Biochemist: A glutamate sits on a helix of our target, a DUF3168 domain-containing protein, facing both chains of an antibody Fv. I call the heavy chain HC and the light chain LC, and number each sequentially.

The target is: MIGAELQKAIFSALTADPALCDGRVYDNPPDDAQRLAATGAAWPYLAIGDDQVVDDGNTCSDGWEAFADIHVWSRALPRSKIEAKTLIAAVVERLSLLSTVDGFDVLVAALETSRTFRDPDGITEHGVVTMRFLLDPA

The starting antibody is: VH: QVQLQESGPGLVKPSQTLSLTCSFSGFSFSASLTSVGWIRQPSGKGLEWLAHILLDDLKAYNPSLKSRLTISKDTSKNQVSLKITSVTAADTAVYFCAHRVYLPIGMEYWGQGTLVTVSS VL: DIQMTQSTSSLSASVGDRVTITCRASQSIDDYLNWYQQKPGKAVKLLIYYADNLESGVPSRFSGSGSGTDYTLTISSLQQEDFATYFCQQALNLPRTFGQGTKLEIK

Here is the predicted structure of the unmutated complex.
């Protein structure tokens, strides 16, 4: 249940006003045509990856360590990297401030890694942000 | 034309609350991913980021000042305020407000700064 | 916290010199690095964002480079108005953090 509550909190943070990518935030992204039909644009969009949850191995408490990947997908030609980097930094800022997951207290919400690269098609920028969370039962 | 101006008390006694106001023009919080933040510079030292506030009241604080900071905005007056409780001599600095047009490009527009001295 | 280090606190140079100022982050910041110029009596000015993008209105003699943890600001031909203090700042993580500054002085 911690994984589902964490994903809900992440989704809520990324879609808070103003919503990133005009609300194009998905756990299972539809294809380009579906995104275009639903929102008026296919790009940019965010995808919330599967989380990894590990007992923090700590002590007398039932704490959990979780890692969540957020994917940023952008095609902002000719401004190649700026859109993707801006969205990555916005994801990092919002998720670093995440303080509550239903049923849990968030002790740590921090960037683990971030990278940006261009896909082989030469036109798509892809960012991957890994966030680390330490959670205690509320 | 974006303009920001800080106003503050000049002199504050130790243990009191320092209140600062940033008045701005040439932009509004209703536009896009904008933010206003506070940075300070003690005499002869570097710059220290204190806090920033965004459109939907999303706030971030420098953890080194822990819970002493409160940032708020009044969009009807184009103002952002910062309070620092329980001040000491270490809080003596020039205080700047600054405006960011896009998350997280950088602080594009800065006020001239206001000096605050904490002295008994 | 990501610490930003400018190893040179003061640098003397003459008009026309090529000047480089360095900045190191305590961990990779993936080009989320800004450069600022501070002159006495004037507002702080953003020069460079995302490591190598020149802010509008900034002279082309200013440029930025670097990646990962190591970044540089270059002034290709120093002018009298360029004598100032220069700060780097990371914009990837919270809290936002600045280098200690490099003061560029007239020789």
């Amino acid at each position: 249940m911690i994984g589902a509550e964490l994903q809900k909190a992440i989704f809520s943070a990324l879609t808070a006003d103003p919503a990133l990518c005009d609300g194009r935030v998905y756990d299972n992204p539809p294809d380009d045509a579906q995104r275009l039909a639903a929102t008026g644009a296919a790009w940019p969009y965010l995808a919330i990856g599967d989380d990894q949850v590990v007992d923090d191995g700590n002590t007398c408490s039932d704490g959990w360590e979780a890692f969540a990947d957020i994917h940023v997908w952008s095609r902002a030609l000719p401004r190649s990297k700026i859109e993707a980097k801006t969205l990555i930094a916005a994801v990092v800022e919002r998720l670093s401030l995440l303080s509550t997951v239903d049923g849990f207290d968030v002790l740590v919400a921090a960037l683990e890694t971030s990278r940006t690269f261009r896909d082989p098609d030469g036109i798509t920028e892809h960012g991957v942000v890994t966030m680390r969370f330490l959670l205690d039962p509320a | 034309q974006v303009q920001l101006q800080e106003s503050g008390p000049g002199l504050v006694k130790p243990s009191q609350t320092l209140s600062l106001t940033c008045s701005f023009s040439g932009f509004s919080f209703s536009a896009s991913l904008t933010s206003v933040g506070w940075i300070r510079q003690p005499s002869g030292k570097g710059l220290e980021w204190l806090a920033h506030i965004l459109l939907d009241d999303l706030k971030a604080y420098n953890p080194s000042l822990k819970s002493r900071l409160t940032i708020s905005k009044d969009t009807s007056k184009n103002q952002v305020s910062l309070k620092i409780t329980s001040v000491t001599a270490a809080d003596t600095a020039v205080y700047f407000c600054a405006h960011r047009v896009y998350l997280p490009i950088g602080m594009e527009y800065w006020g001239q700064g206001t000096l605050v001295t904490v002295s008994s | 916290d990501i610490q930003m280090t400018q190893s040179t606190s003061s640098l003397s140079a003459s008009v026309g010199d090529r000047v480089t100022i360095t900045c190191r982050a305590s961990q990779s910041i993936d080009d989320y690095l800004n450069w600022y110029q501070q002159k006495p009596g004037k507002a702080v000015k953003l020069l460079i964002y995302y490591a190598d993008n020149l802010e509008s209105g900034v002279p082309s003699r200013f440029s930025g480079s670097g990646s990962g943890t190591d970044y540089t600001l270059t002034i290709s031909s120093l002018q009298q108005e360029d004598f100032a203090t220069y700060f780097c700042q990371q914009a990837l993580n919270l809290p936002r953090t600045f280098g200690q500054g490099t003061k560029l002085e007239i020789k």

Structural biologist: That glutamate is target Glu93, on a largely helical surface that mixes charged and hydrophobic residues. All the structures and outcomes we discuss are computed, and none is measured.

Biochemist: What does HC R100N do in CDR-H3?

Structural biologist: It ranks worse than the start. HC Arg100 forms a salt bridge with target Glu93, whereas the shorter, neutral asparagine finds no lasting partner. HC Asp56 also loses its contact with target Asp17.

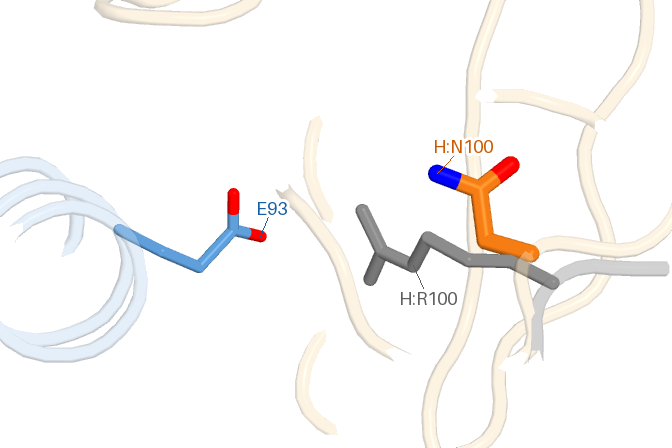
HC R100N is shown with target Glu93, with the old side chain in gray, the new one in orange and the target in blue. These views use one predicted model apiece and draw its polar contacts as dashes; some don't hold up in repeat predictions, and the text doesn't count them.

Biochemist: And LC D30Q in CDR-L1?

Structural biologist: It underperforms the start in silico. LC Asp30 makes a salt bridge and a backbone hydrogen bond with target Lys85, and a hydrogen bond to target Thr116. The glutamine design cannot be placed reliably, so blaming the lost charge is only an inference.

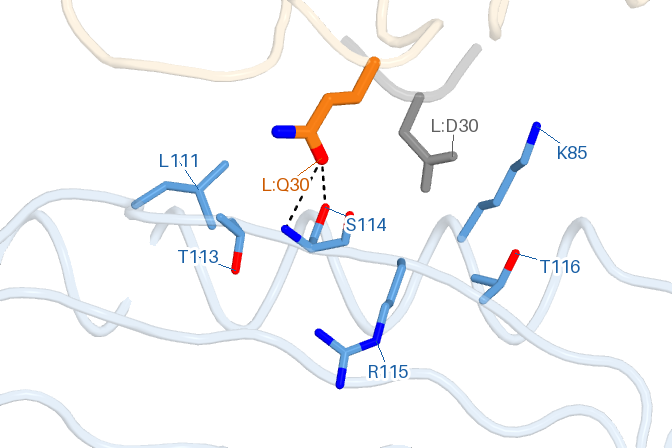
LC D30Q is shown with target Lys85, Ser114 and Thr116.

Biochemist: How about HC S32R together with LC D31M?

Structural biologist: That pair ranks far worse than the start. Originally, HC Ser32 just grazes target Pro18, as LC Asp31 does target Lys85. Such light contacts do not explain the drop, and the new complex is too uncertain to interpret.

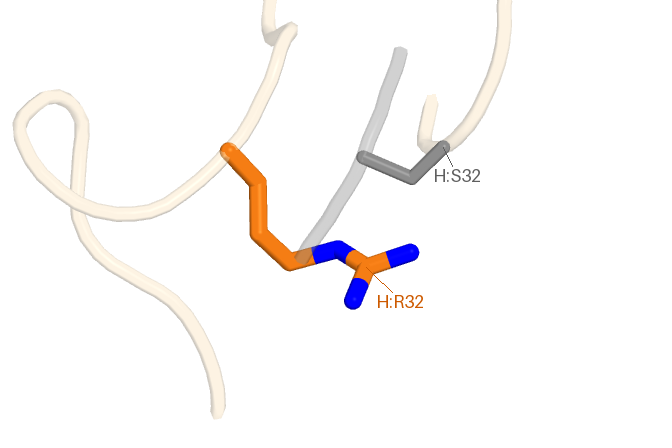
HC S32R is shown with no target residue close enough to draw.

Biochemist: What happens with HC L58V and LC Y50Q?

Structural biologist: The design is a far poorer predicted binder than the start. HC Leu58 rests on target Leu97, while LC Tyr50 lies against target Ile82 and Lys85 and hydrogen-bonds to Thr86. Smaller side chains may give up that packing, but no dependable structure emerges, and either change could be responsible.

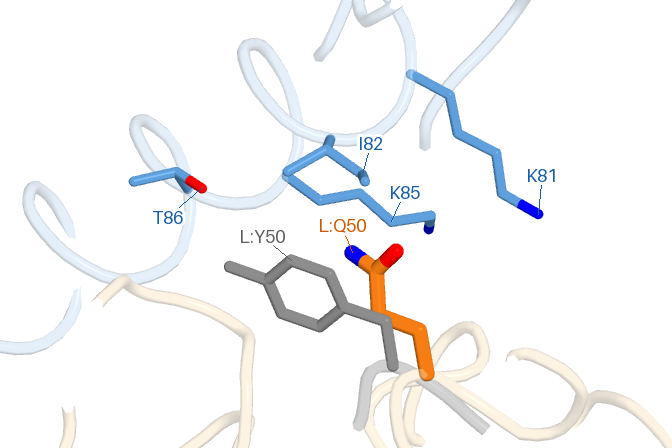
LC Y50Q is shown with target Ile82, Lys85 and Thr86.

Biochemist: And HC L55S in CDR-H2?

Structural biologist: It ranks about level with the start, which stays the best design so far. Serine gives up the leucine's packing against target Pro18, and HC Asp56 loses touch with target Asp17. Those contacts appear to contribute little here.

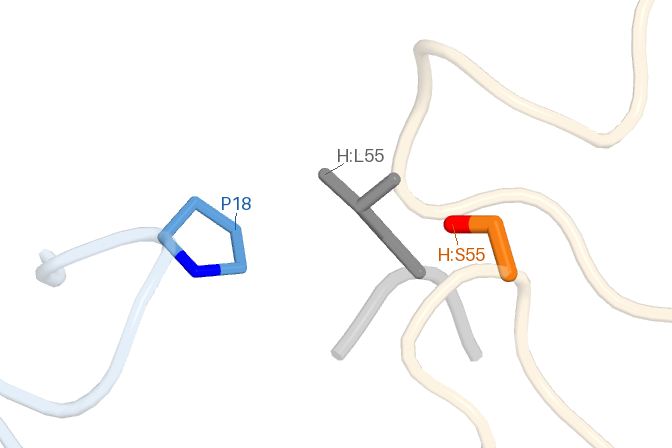
HC L55S is shown with target Pro18.

Biochemist: What about HC S32R alone?

Structural biologist: The ranking is essentially unchanged, so it is not kept. Where serine skims target Pro18, arginine forms a salt bridge with target Asp22, to no evident benefit. This suggests that the earlier pair suffers from LC D31M or from the combination.

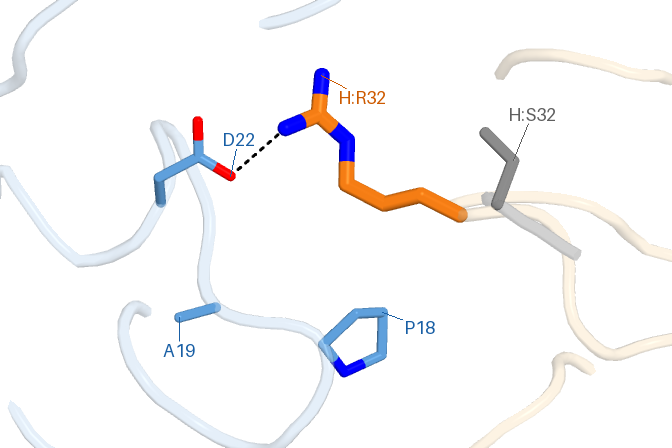
HC S32R is shown with target Pro18, Ala19 and Asp22.

Biochemist: How do HC L33F and LC Y32R fare together?

Structural biologist: They are expected to hurt badly relative to the start. HC Leu33 only brushes target Arg94, but LC Tyr32 packs against target Lys85 and Ile88 and hydrogen-bonds to that lysine's backbone. An arginine there might be repelled, though without a trustworthy pose or separate changes, the cause stays open.

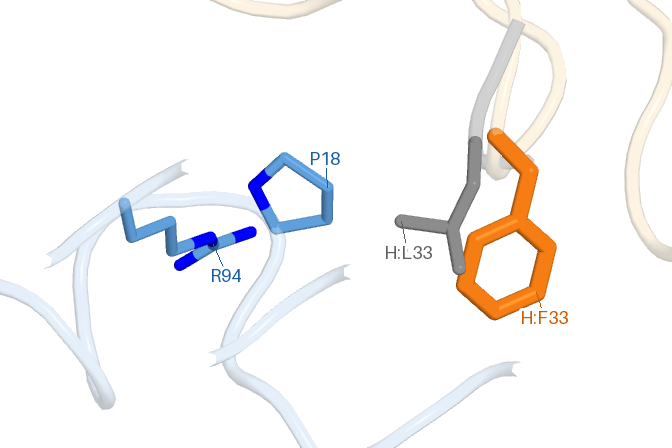
HC L33F is laid onto the earlier design's pose, with target Pro18 and Arg94.

Biochemist: What does LC N93I do in CDR-L3?

Structural biologist: It ranks better than the start and becomes the best design so far. Both side chains lie against target Leu111, and nonpolar isoleucine plausibly suits that leucine better than an amide does. The gain comes although LC Asp30 loses its hydrogen bond to target Thr116.

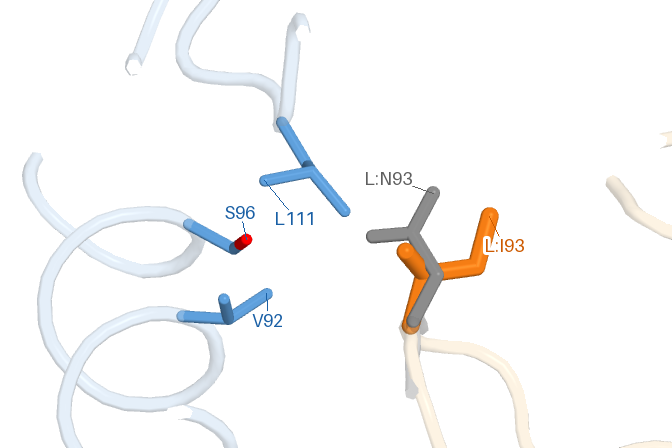
LC N93I is shown with target Val92, Ser96 and Leu111.

Biochemist: With that carried forward, what about HC P104E?

Structural biologist: It is expected to hurt and is dropped. HC Pro104 has no stable target contact in this background, and glutamate hardly reaches target Thr86. The contacts explain little, though proline's rigidity may help shape the loop.

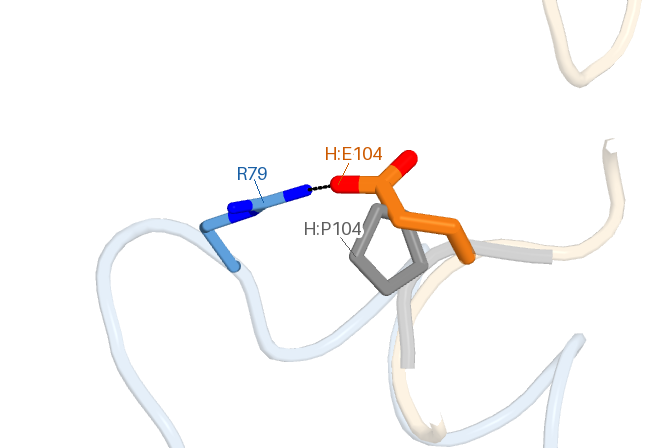
HC P104E is shown with target Arg79.

Biochemist: And HC L55Y with HC M107L?

Structural biologist: This outperforms the best design so far in silico, and both changes are kept. HC Tyr55 trades the leucine's contact with target Pro18 for packing and a hydrogen bond with target Asp17, a natural partner for a hydroxyl. Neither residue at HC position 107 steadily touches the target.

Elsewhere, target Arg94 gains a salt bridge from HC Asp56 and packing from HC Leu58. Target Glu93 gains a hydrogen bond from HC Tyr102 but loses its salt bridge with HC Arg100. With the changes made together, neither can take sole credit.

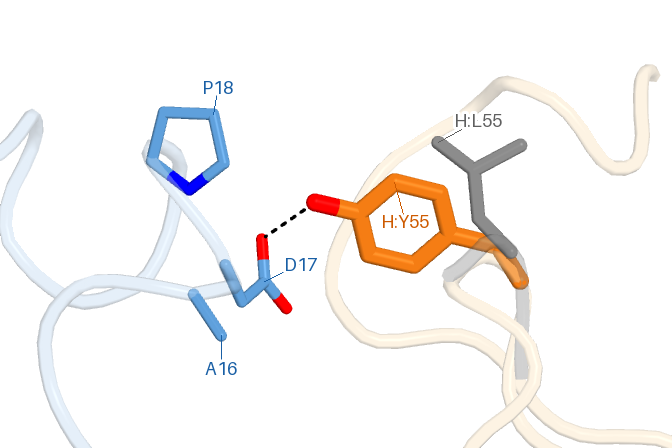
HC L55Y is shown with target Ala16, Asp17 and Pro18.

Biochemist: What comes of LC L94K?

Structural biologist: It ranks far worse than the best design so far. LC Leu94 sits against target Leu97. Lysine keeps that contact, adds packing, a salt bridge and a backbone hydrogen bond with target Glu93, and hydrogen-bonds to target Ser96. However, HC Ala60 parts from target Leu97, and HC Tyr102 from target Glu93. Partly burying a charge beside a leucine may cost more than the new bonds repay.

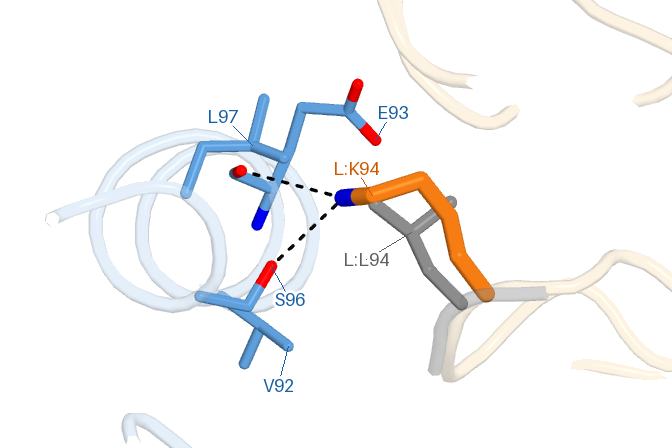
LC L94K is shown with target Glu93, Ser96 and Leu97.

Biochemist: And HC L33I?

Structural biologist: It is expected to make little difference, so leucine stays. HC Leu33 now touches target Asp17, Ala19 and Leu20, while isoleucine keeps only the alanine. HC Asp56 also comes near the like-charged target Asp17, and HC Tyr102 loses its bond to target Glu93. The contacts do not explain why the ranking holds.

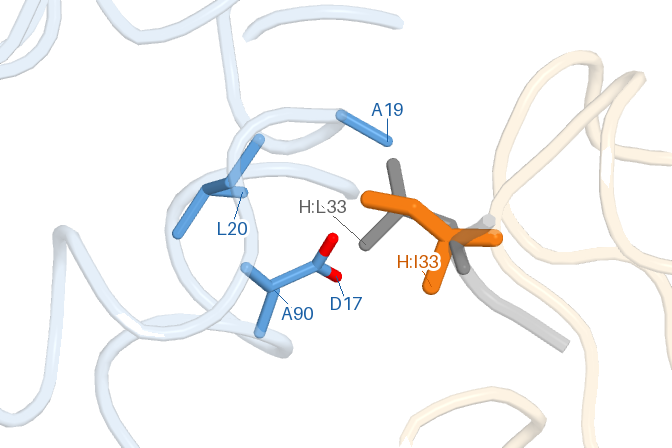
HC L33I is shown with target Asp17, Ala19 and Leu20.

Biochemist: How does LC R96Y compare?

Structural biologist: It is a better predicted binder and becomes the best design so far. The arginine's salt bridge with target Glu93 gives way to a hydrogen bond from tyrosine, and HC Arg100 regains its own bridge to that glutamate. HC Tyr102 loses its bond there, and HC Ile105 leaves target Ile82. Perhaps the glutamate is better served by an arginine and a neutral donor than by competing arginines.

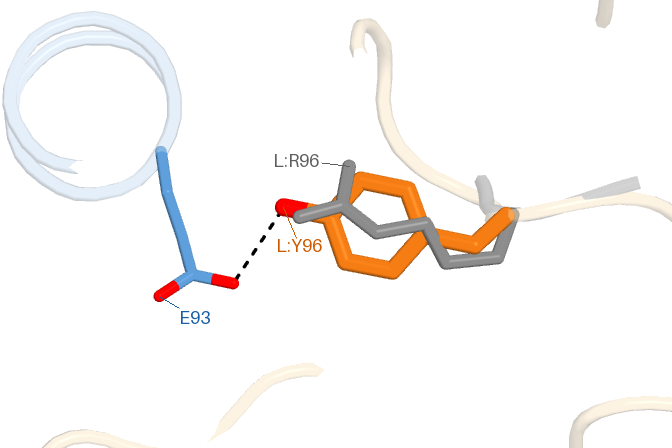
LC R96Y is shown with target Glu93.

Biochemist: On that background, what does HC R100E do?

Structural biologist: It ranks far worse. The change removes the salt bridge from HC Arg100 to target Glu93 and reverses the charge. Repulsion is a reasonable inference, although the model settles on no reliable arrangement.

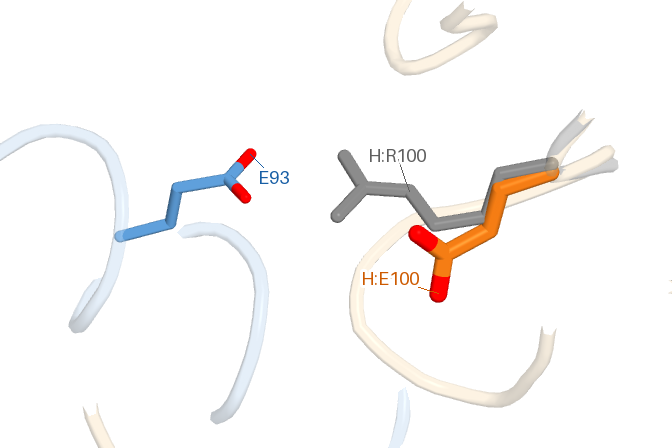
HC R100E is laid onto the earlier design's pose, with target Glu93.

Biochemist: What about HC Y102L with LC Y32Q?

Structural biologist: In silico, they underperform the best design so far by a wide margin. HC position 102 only grazes target Thr86 either way. LC Gln32 preserves the hydrogen bond to the backbone of target Lys85, but loses the ring's packing against target Lys85 and Ala89. New contacts from LC Asp30 to target Arg115 and Thr116 do not compensate. The missing LC ring is a plausible cause, but it is not isolated.

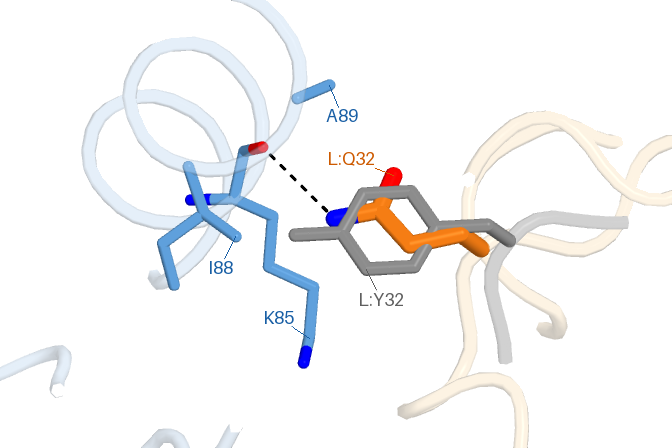
LC Y32Q is shown with target Lys85, Ile88 and Ala89.

Biochemist: And HC L103R with HC P104W?

Structural biologist: That design is a far poorer predicted binder. HC Leu103 packs against target Thr86, which arginine scarcely touches, and LC Tyr50 loses its packing there too. Tryptophan, like the proline it replaces, makes no steady target contact. Lost packing and an altered loop could both contribute.

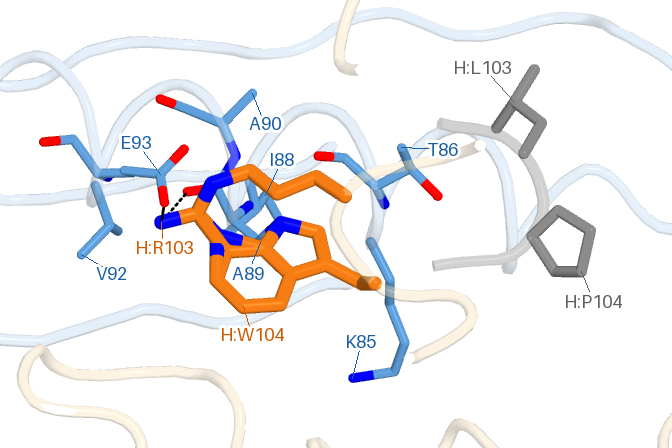
HC L103R and HC P104W are shown with the old binder laid onto the new pose, near target Thr86, Ala89 and Glu93.

Biochemist: How do HC Y55M and HC P104L fare?

Structural biologist: They rank worse than the best design so far. Methionine keeps the tyrosine's contact with target Asp17 and adds target Pro18. HC Leu104, unlike proline, brushes target Thr86, and HC Leu103 gains a backbone hydrogen bond to it. But HC Asp56 loses its salt bridge with target Arg94, and LC Tyr50 its packing against target Thr86. Those losses may outweigh the gains, whichever change causes them.

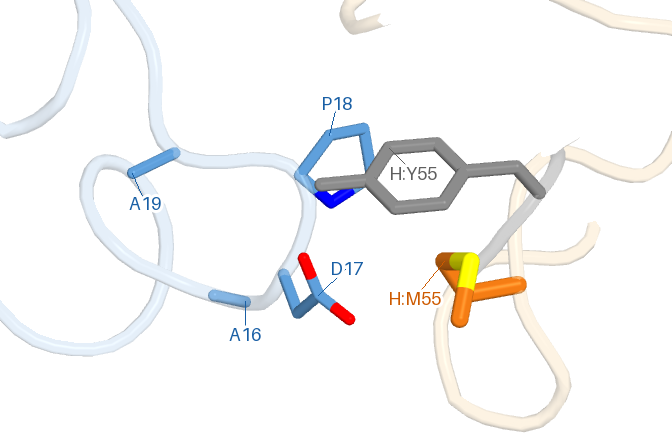
HC Y55M is shown with target Asp17 and Pro18.

Biochemist: Which design is best overall?

Structural biologist: The one carrying HC L55Y, HC M107L, LC N93I and LC R96Y. It ranks far better than the start, and its interface is predicted with confidence.

Its sequence is: VH: QVQLQESGPGLVKPSQTLSLTCSFSGFSFSASLTSVGWIRQPSGKGLEWLAHILYDDLKAYNPSLKSRLTISKDTSKNQVSLKITSVTAADTAVYFCAHRVYLPIGLEYWGQGTLVTVSS VL: DIQMTQSTSSLSASVGDRVTITCRASQSIDDYLNWYQQKPGKAVKLLIYYADNLESGVPSRFSGSGSGTDYTLTISSLQQEDFATYFCQQALILPYTFGQGTKLEIK

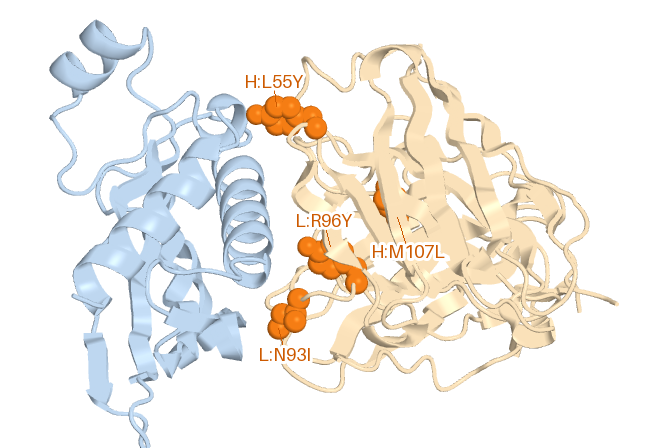
The whole final complex is shown with the target in pale blue, the binder in pale orange and the side chains that differ from the start as orange spheres.

Biochemist: So what does this target want from a binder?

Structural biologist: The predictions favor meeting target Glu93 with a positive charge from HC Arg100 and hydrogen bonds from HC His52 and LC Tyr96. Nearby, they favor nonpolar side chains: LC Leu92 and Ile93 on target Leu111, and LC Leu94, HC Leu58 and HC Ala60 on target Leu97.

Around target Lys85 and Thr86, the preferred design keeps the acidic LC Asp30, the aromatic LC Tyr32 and Tyr50, and the nonpolar HC Leu103. It also sets HC Tyr55 against target Asp17 and pairs HC Asp56 with target Arg94. Apart from LC Asp30, the support for these comes from paired changes.

The predictions disfavor asparagine or glutamate at HC position 100, lysine at LC position 94, and replacing HC Pro104. An extra salt bridge is not, by itself, a reason to expect tighter binding.